The target is a DUF6664 domain-containing protein from Eubacteriales.

Target sequence: MAKDLSFSTFLDEYDTDFFDYLSKTSTACHSETRYKELTEKIKTLYEQYPNVRKVLDVDRPCELSAEECTALSEVLKCKNEIANLELKEVYFKGCIDCVSYLKKLSIL

Starting nanobody, numbered sequentially along the chain: QVQLQESGGGLVQPGGSLRLSCAASGFPIEGSTMSWVRQAPGEGREWVSDIRPHLGSKYYADSVKGRFTIARDNVKNTLYLLMDSLKSDDTAVYYCARHVELPFLGETRDYWGQGTQVTVSS

Predicted starting complex, target first:
Amino acid sequence: MAKDLSFSTFLDEYDTDFFDYLSKTSTACHSETRYKELTEKIKTLYEQYPNVRKVLDVDRPCELSAEECTALSEVLKCKNEIANLELKEVYFKGCIDCVSYLKKLSIL
Amino acid sequence: QVQLQESGGGLVQPGGSLRLSCAASGFPIEGSTMSWVRQAPGEGREWVSDIRPHLGSKYYADSVKGRFTIARDNVKNTLYLLMDSLKSDDTAVYYCARHVELPFLGETRDYWGQGTQVTVSS
């Protein structure tokens, strides 16, 4: 049987917690111009539509007008694009780390 | 290892002021949403304020807006809550929290300090 590939084996080299490893890795995109543009757009939408922020980030239900629902959709689109930027960082970090991982498992 | 340590609580008279600190380690404080959450005796936890990553947009519960100010010092890696015009209703244990989201996994994780007591009484 191949070695147990639990995240604890892989994490011995990078972090004992896979969530923390991914969180640290994904922050590499935070210096990108597009990330800053998206976060600024979310900030502007929250300032103009405070109830959208309350629904999404404070976990308080409230009634939204049609205009506020449109703004909610725009915030979600921004958040989705941010998630894609973060996923790209995680993907390439995995590619870079693959050599070390295979060495740890004695495959290389 | 993520660690959060609050300090600066104490006893203060109504109308007084207090400054809470939260020393953070194991992560850069400007990279996460950081918040203050309070819990009065026998009550559930109540969100007080948060500050967003990088740009540092600040948000406040209606009950504290205009009286409390959240701030962070990225060099000292420390979060602050400046509390002015304190009322008896502000009596609570105040917790510092770090909130991390990984939307591509559909997961969130919260990290909490041990809390610092604030008591407002005459």
């Amino acid at each position: 049987m191949a070695k147990d590939l639990s995240f604890s084996t892989f994490l011995d080299e990078y972090d004992t917690d896979f969530f923390d490893y991914l969180s640290k890795t994904s922050t590499a995109c935070h210096s990108e111009t597009r990330y800053k543009e998206l976060t600024e757009k979310i900030k502007t939408l929250y300032e103009q539509y405070p109830n959208v922020r309350k629904v999404l980030d404070v976990d308080r239900p409230c009634e939204l007008s049609a205009e506020e629902c449109t703004a909610l959709s725009e915030v979600l689109k921004c958040k989705n694009e941010i998630a894609n930027l973060e996923l790209k960082e995680v993907y390439f970090k995995g590619c870079i780390d693959c050599v070390s991982y295979l060495k740890k498992l004695s495959i290389l | 290892q993520v660690q959060l340590q609050e300090s600066g609580g104490g006893l203060v008279q109504p109308g007084g002021s207090l400054r809470l600190s939260c020393a953070a380690s194991g992560f850069p404080i400007e990279g996460s949403t950081m918040s203050w959450v309070r819990q009065a005796p026998g009550e559930g936890r109540e969100w007080v304020s948060d500050i967003r990553p990088h740009l540092g947009s600040k948000y406040y519960a209606d009950s504290v807006k205009g009286r409390f100010t959240i701030a962070r010092d990225n060099v000292k890696n420390t979060l602050y809550l400046l509390m002015d015009s304190l009322k008896s209703d502000d009596t609570a244990v105040y917790y510092c929290a770090r909130h991390v989201e990984l939307p591509f996994l559909g997961e969130t994780r919260d990290y909490w300090g041990q809390g610092t007591q604030v008591t407002v009484s005459s």

Every structure and binding outcome here was predicted by computation, and none was measured.

The Arg52Tyr mutation, in the binder's CDR2, looked like a step backward in the prediction. It traded a positive charge for an aromatic ring, but neither this variant nor the starting nanobody could be placed reliably on the target, so no contact explained the decline. The starting sequence remained the working design.

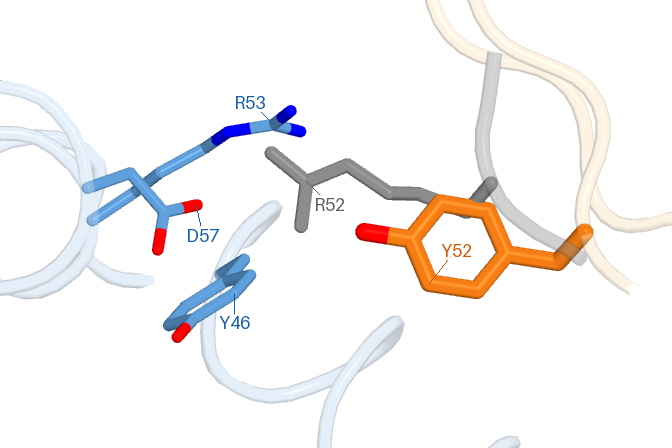
Arg52Tyr near target Tyr46, Arg53 and Asp57, with the old side chain in gray, the new one in orange and target residues in blue. In every panel, a dashed line is a polar contact in that particular model; the discussion ignores those that don't recur across predictions.

Glu107Gln, in CDR3, was classed as enhancing predicted affinity. The model had been unsure where the nanobody sat, but now settled on a pose with Gln107 against target Phe19. Glutamine is about the size of glutamate, so removing the negative charge probably made this position a better neighbor for the aromatic ring. The variant became the working design.

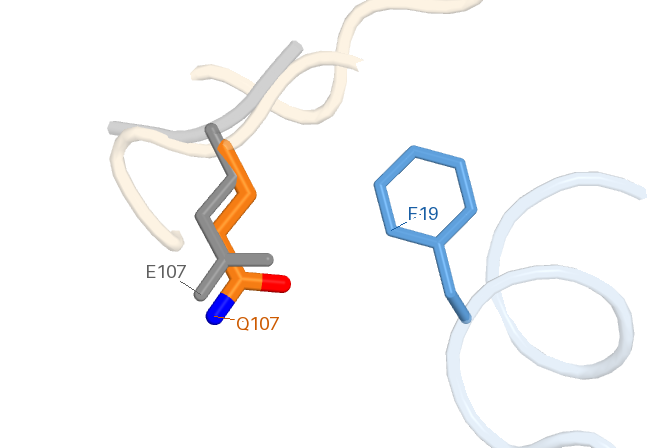
Glu107Gln beside target Phe19.

The modelled interaction with the target was essentially unaffected by Gly31Ser, in CDR1. Glycine had only grazed target Thr27 and His30, whereas serine rested against Thr27. That closer contact brought no clear advantage, and the working design kept glycine.

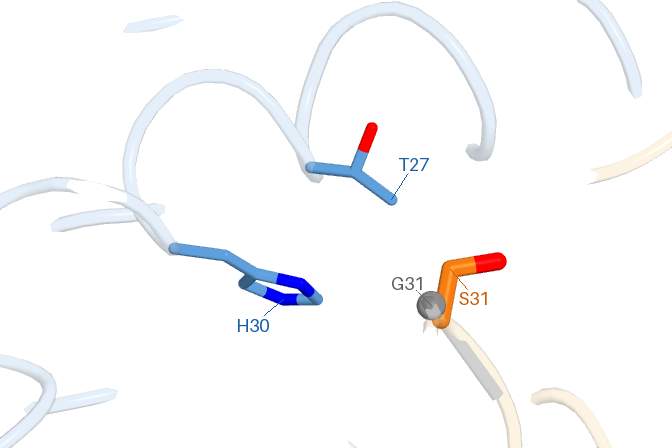
Gly31Ser with target Thr27 and His30.

For Tyr59Phe, in CDR2, the computed verdict was destabilizing for binding. Tyrosine had lain against target Tyr46 and Arg53, and with phenylalanine the pose became uncertain. Since the two side chains differ only by a hydroxyl, that polar group may have mattered in these surroundings. Tyrosine stayed.

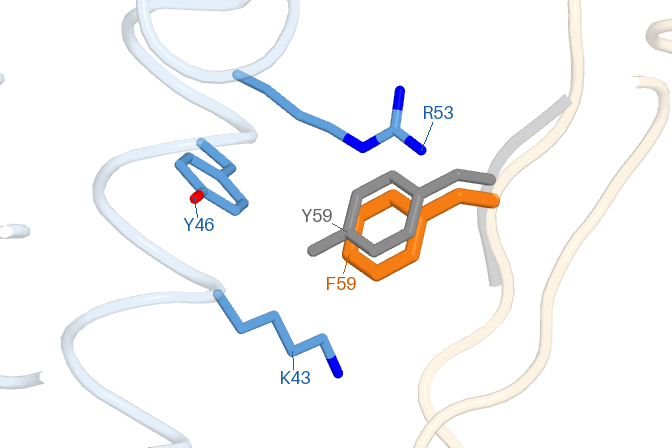
Tyr59Phe with target Lys43, Tyr46 and Arg53.

It seemed from the prediction that the CDR3 variant Leu102Ile bound far less strongly than the working design. Leucine had nestled among target Phe19, Leu22 and Ser23, while isoleucine left no dependable pose. Isoleucine is similarly hydrophobic but branches nearer the backbone, which suggests that shape mattered against this helix. The mutation was dropped.

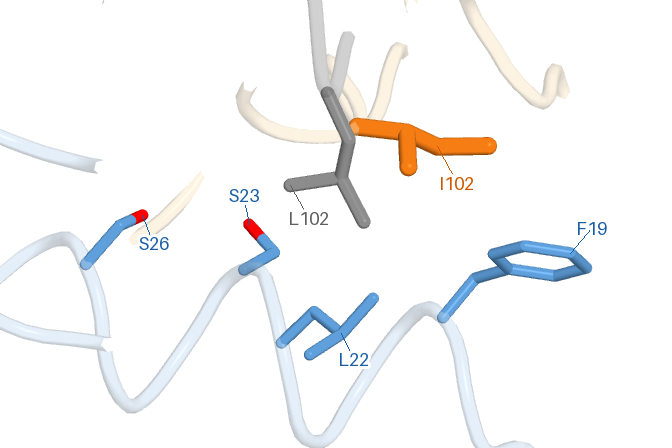
Leu102Ile with target Phe19, Leu22, Ser23 and Ser26.

The Thr108Ser mutant, also in CDR3, looked like an improvement in the model. Both side chains only brushed target Phe19, so the contacts did not explain the gain. Losing a methyl group may have let the loop settle more comfortably. Ser108 joined Gln107 in the working design.

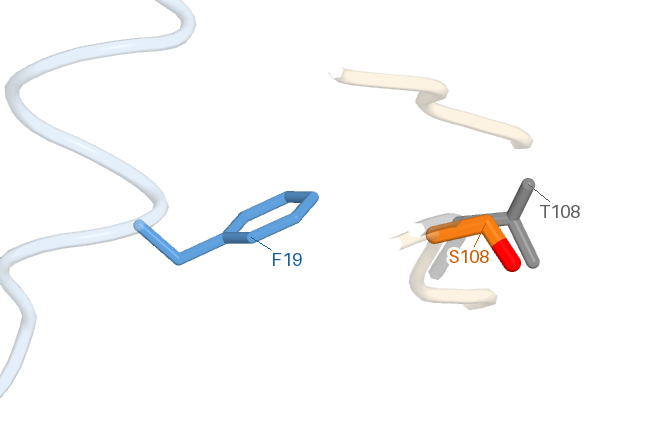
Thr108Ser beside target Phe19.

His54Phe, in CDR2, was classed as roughly neutral for predicted affinity. Histidine had leaned on target Tyr35 and Lys36, and phenylalanine kept Lys36 while meeting His30 in place of Tyr35. One ring contact apparently substituted for another, and the mutation was not carried forward.

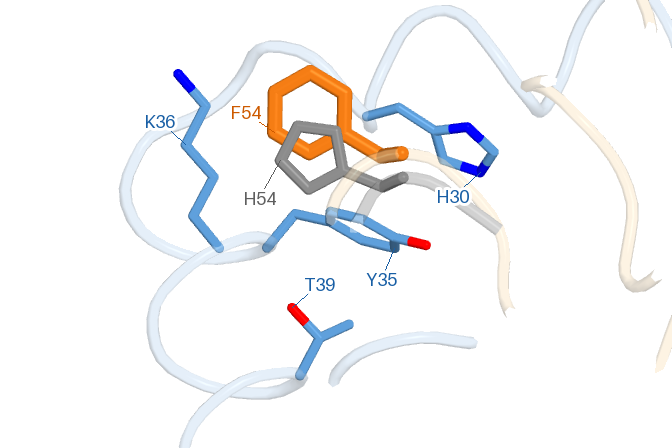
His54Phe with target His30, Tyr35, Lys36 and Thr39.

With Tyr59His, in CDR2, the predicted interaction suffered badly. Tyrosine sat against target Arg53 in the working design, but the histidine variant could not be positioned with confidence. A smaller, more polar ring presumably could not reproduce the broad face that tyrosine offered the arginine. Tyrosine was retained.

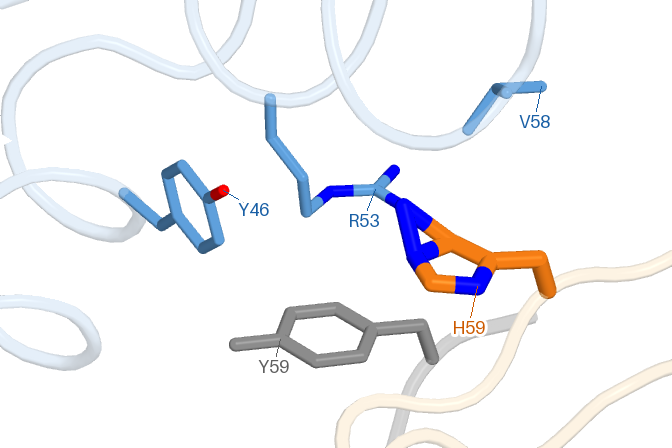
Tyr59His with target Tyr46, Arg53 and Val58.

For Gly31Asp, in CDR1, the computed verdict was stabilizing for binding. Glycine's glancing contacts with target Thr27 and His30 gave way to firmer contact between aspartate and Thr27. Serine had reached the same threonine without benefit, so the carboxylate may have added something, although no salt bridge appeared. Asp31 entered the working design.

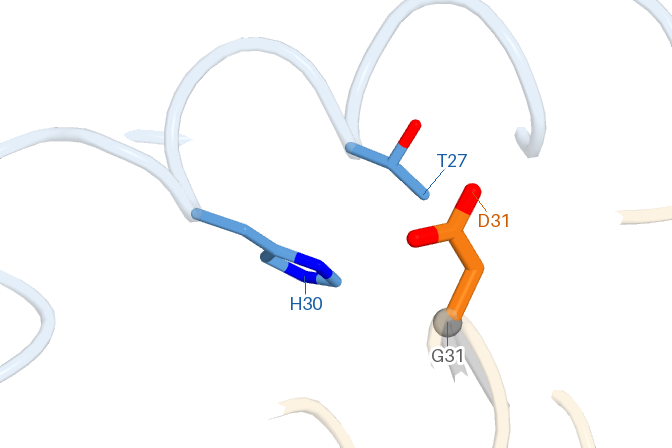
Gly31Asp with target Thr27 and His30.

The CDR3 variant Arg109Tyr was predicted to bind much less strongly than the working design. Arginine had formed salt bridges with target Asp17 and Asp20 while lying against Phe19. Tyrosine offered a ring but no positive charge for that acidic patch, a likely reason why no reliable pose emerged. Arginine stayed.

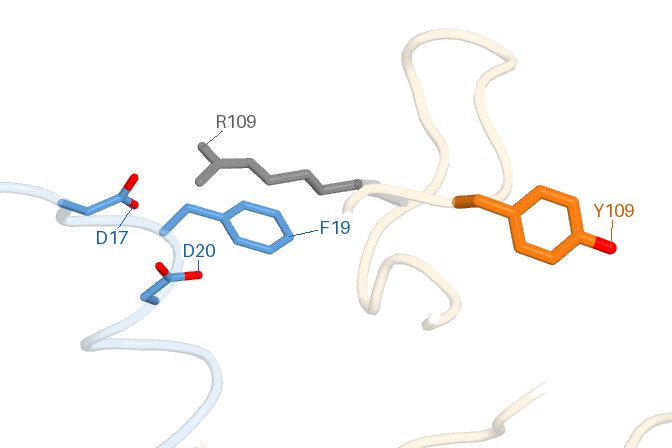
Arg109Tyr, laid onto the earlier design's pose, with target Asp17, Phe19 and Asp20.

The Tyr111Met mutant, in CDR3, looked like a long step backward in the prediction. Tyrosine had made a hydrogen bond to target Asp20, and with methionine the nanobody's placement became doubtful. Methionine's side chain has no donor for a carboxylate, which plausibly accounted for the loss. The variant was set aside.

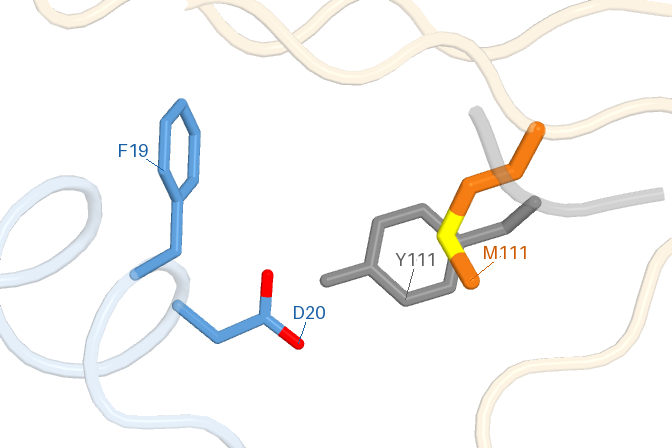
Tyr111Met with target Phe19 and Asp20.

Arg98Thr, at the base of CDR3, was classed as sharply reducing predicted affinity. Arginine had only skimmed target Ser23, yet the threonine variant had no trustworthy pose. So slight a contact did not explain so large an effect, and the arginine may instead have supported the loop's shape. It was kept.

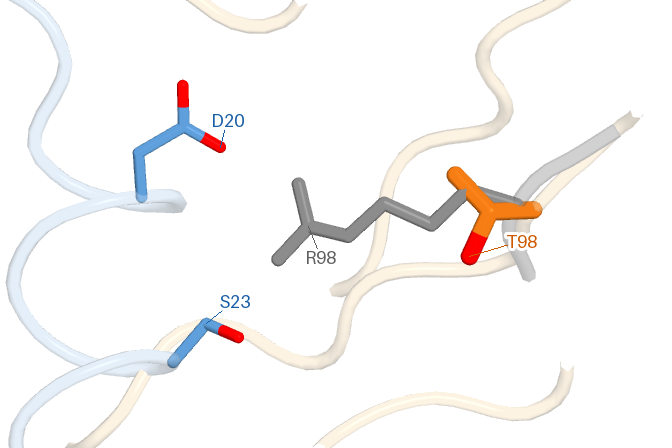
Arg98Thr, laid onto the earlier design's pose, with target Asp20 and Ser23.

With Val100Asn, in CDR3, the modelled interaction suffered greatly. Asparagine preserved valine's contact with target Phe19 and added a hydrogen bond to target Ser23, while binder Trp47 gained contact with target Arg53. However, binder Pro103 parted from target Ala83, and binder Arg109 lost its salt bridge to target Asp20. Those losses, perhaps with the cost of burying a polar amide, apparently outweighed the gains. Valine remained.

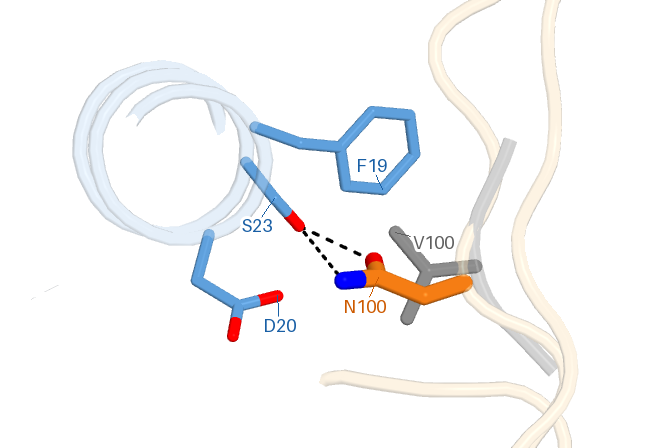
Val100Asn with target Phe19, Asp20 and Ser23.

For Phe104Val, in CDR3, the computed verdict was destabilizing for binding. Phenylalanine had spanned target Glu86, Leu87 and Val90, whereas valine reached only Leu87. Nearby, binder Leu105 picked up target Phe18 and Phe19, and binder Leu102 lost target Ser23. The rearrangement seemingly failed to make up for the missing ring, and the mutation was not kept.

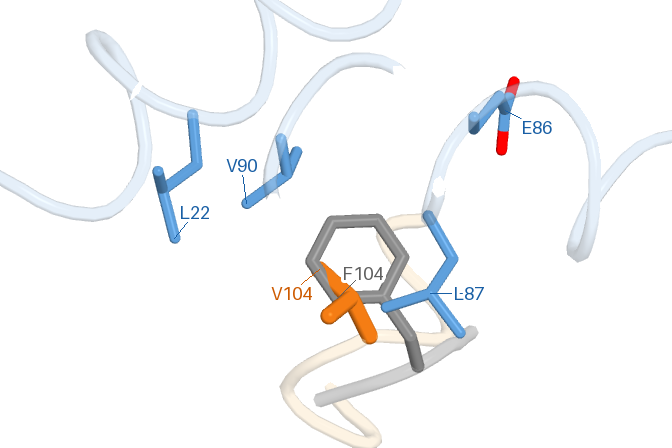
Phe104Val with target Leu22, Glu86, Leu87 and Val90.

It seemed from the model that Tyr111Thr, in CDR3, bound far less strongly than the working design. The pose, including tyrosine's hydrogen bond to target Asp20, was no longer predicted with confidence. Threonine has a hydroxyl but holds it close to the backbone. Together with the methionine result, this suggested a need for both a donor and reach, or for the ring itself. Tyrosine stayed.

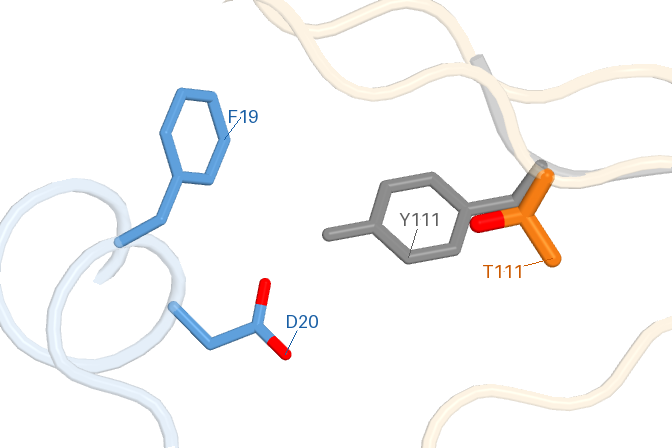
Tyr111Thr, laid onto the earlier design's pose, with target Phe19 and Asp20.

The Tyr59Val mutant, in CDR2, looked like a major setback in the prediction. Tyrosine had rested on target Tyr46 and Arg53, and the short, branched valine yielded no convincing complex. Since phenylalanine and histidine had also fared worse, the site probably favored the full ring and its hydroxyl together. The working design was unchanged.

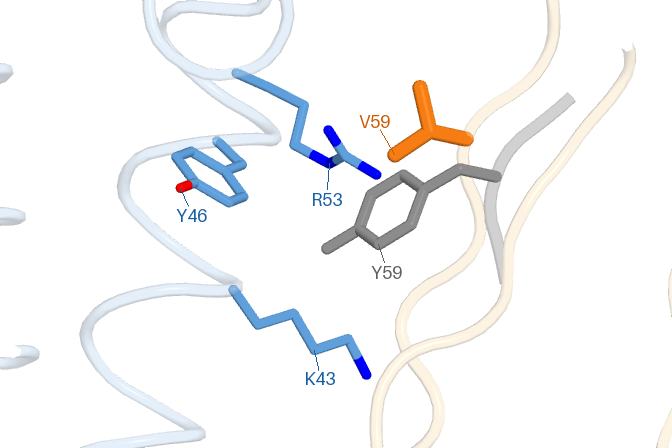
Tyr59Val with target Lys43, Tyr46 and Arg53.

Phe104Arg, in CDR3, was classed as reducing predicted affinity. Arginine kept phenylalanine's contact with target Leu87 and gave up Glu86 and Val90. In exchange it met target Ala83 and formed hydrogen bonds with Asn84 and Asn80, including the latter's backbone. As with valine, losing broad hydrophobic coverage of this helix was the likely cost, and phenylalanine was retained.

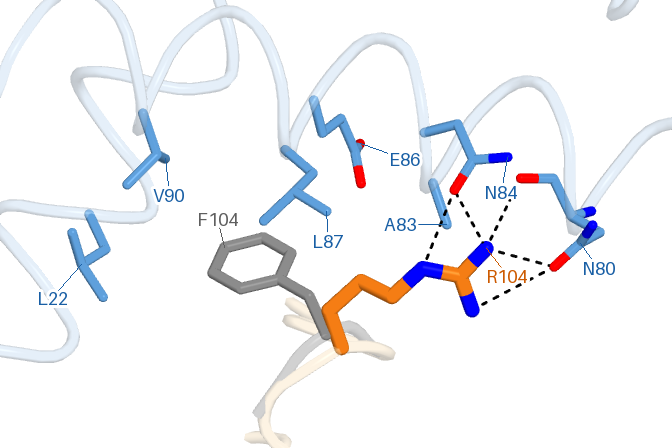
Phe104Arg with target Asn80, Ala83, Asn84, Glu86, Leu87 and Val90.

With His54Pro, in CDR2, the predicted interaction benefited. Histidine contacted only target Tyr35 in the working design, whereas proline fitted among His30, Tyr35 and Thr39. The neighboring binder Pro53 also came against target His30. Proline restricts the backbone and may have held the loop in a close-fitting shape that neither histidine nor phenylalanine encouraged. The mutation was adopted.

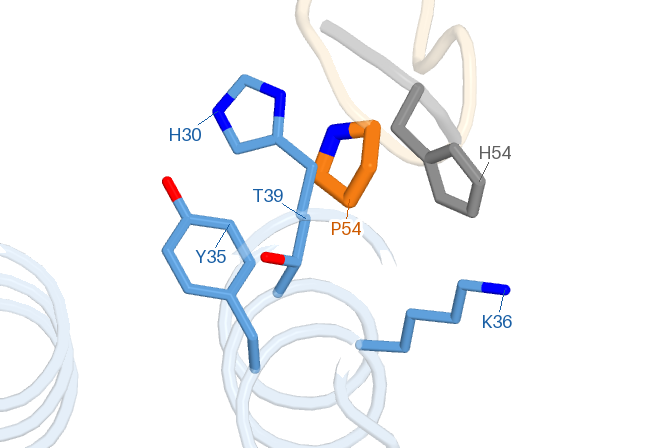
His54Pro with target His30, Tyr35, Lys36 and Thr39.

For Arg109Leu, in CDR3, the computed verdict was strongly destabilizing for binding. Arginine had paired with target Asp17 and Asp20 and touched Phe19, while the leucine variant could not be placed securely. Leucine, like tyrosine, might have suited the aromatic neighbor, so both results pointed to the missing positive charge. Arginine was kept.

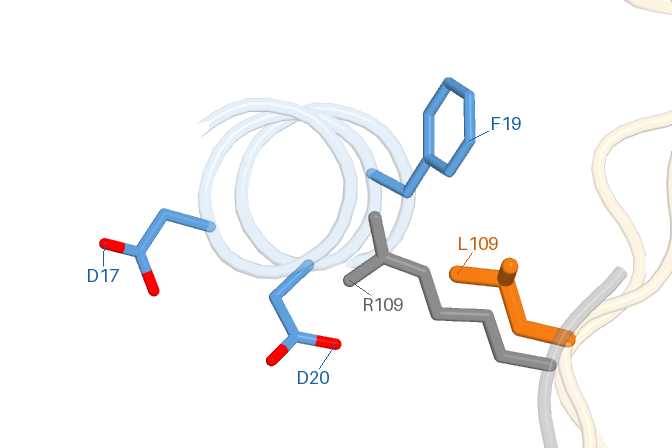
Arg109Leu with target Asp17, Phe19 and Asp20.

The best design overall was Gly31Asp/His54Pro/Glu107Gln/Thr108Ser. It was predicted to bind far better than the starting nanobody, and its interface was modelled with confidence.

Final sequence: QVQLQESGGGLVQPGGSLRLSCAASGFPIEDSTMSWVRQAPGEGREWVSDIRPPLGSKYYADSVKGRFTIARDNVKNTLYLLMDSLKSDDTAVYYCARHVELPFLGQSRDYWGQGTQVTVSS

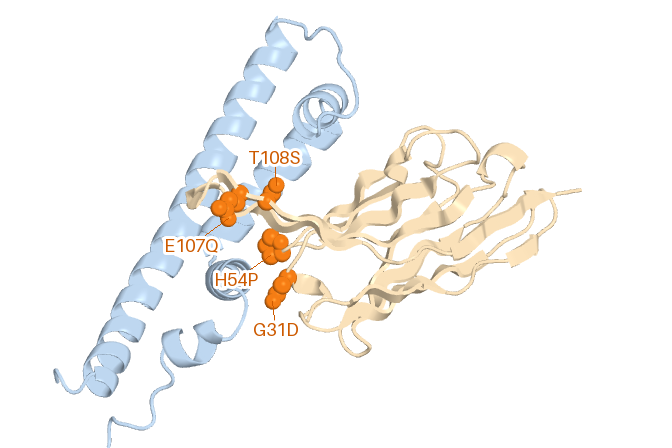
The whole final complex, with the target in pale blue, the binder in pale orange and the side chains that differ from the start as orange spheres.

Against this target, the predictions favored a CDR3 built around target Phe19 and its neighbors. Binder Val100 and Leu102 supplied hydrophobic contact there, and neutral glutamine did better than glutamate at position 107. Binder Arg109 provided a positive charge for target Asp17 and Asp20, and binder Tyr111 a long hydrogen-bond donor for Asp20. Position 104 did best with a large hydrophobic ring, which lay against target Leu22, Leu87 and Val90 in the final model. The binder's Arg98 and Ser108 were preferred despite little direct contact, possibly for their effect on loop shape.

Outside CDR3, the predictions favored aspartate at binder position 31 beside target Thr27, proline at 54 against target His30, Tyr35 and Thr39, and tyrosine at 59 against target Tyr46 and Arg53. They also preferred arginine to tyrosine at binder position 52, which in the final model formed a salt bridge with target Asp57, despite the like charge of target Arg53 nearby.

The changes to avoid, by these predictions, were removing the charge at binder position 109, replacing the aromatic side chains at 59, 104 or 111, shortening Arg98 to threonine, and trading hydrophobic side chains at 100 or 104 for new hydrogen bonds. Even close chemical relatives were disfavored at 59 and 102, where the models preferred tyrosine's hydroxyl and leucine's particular shape.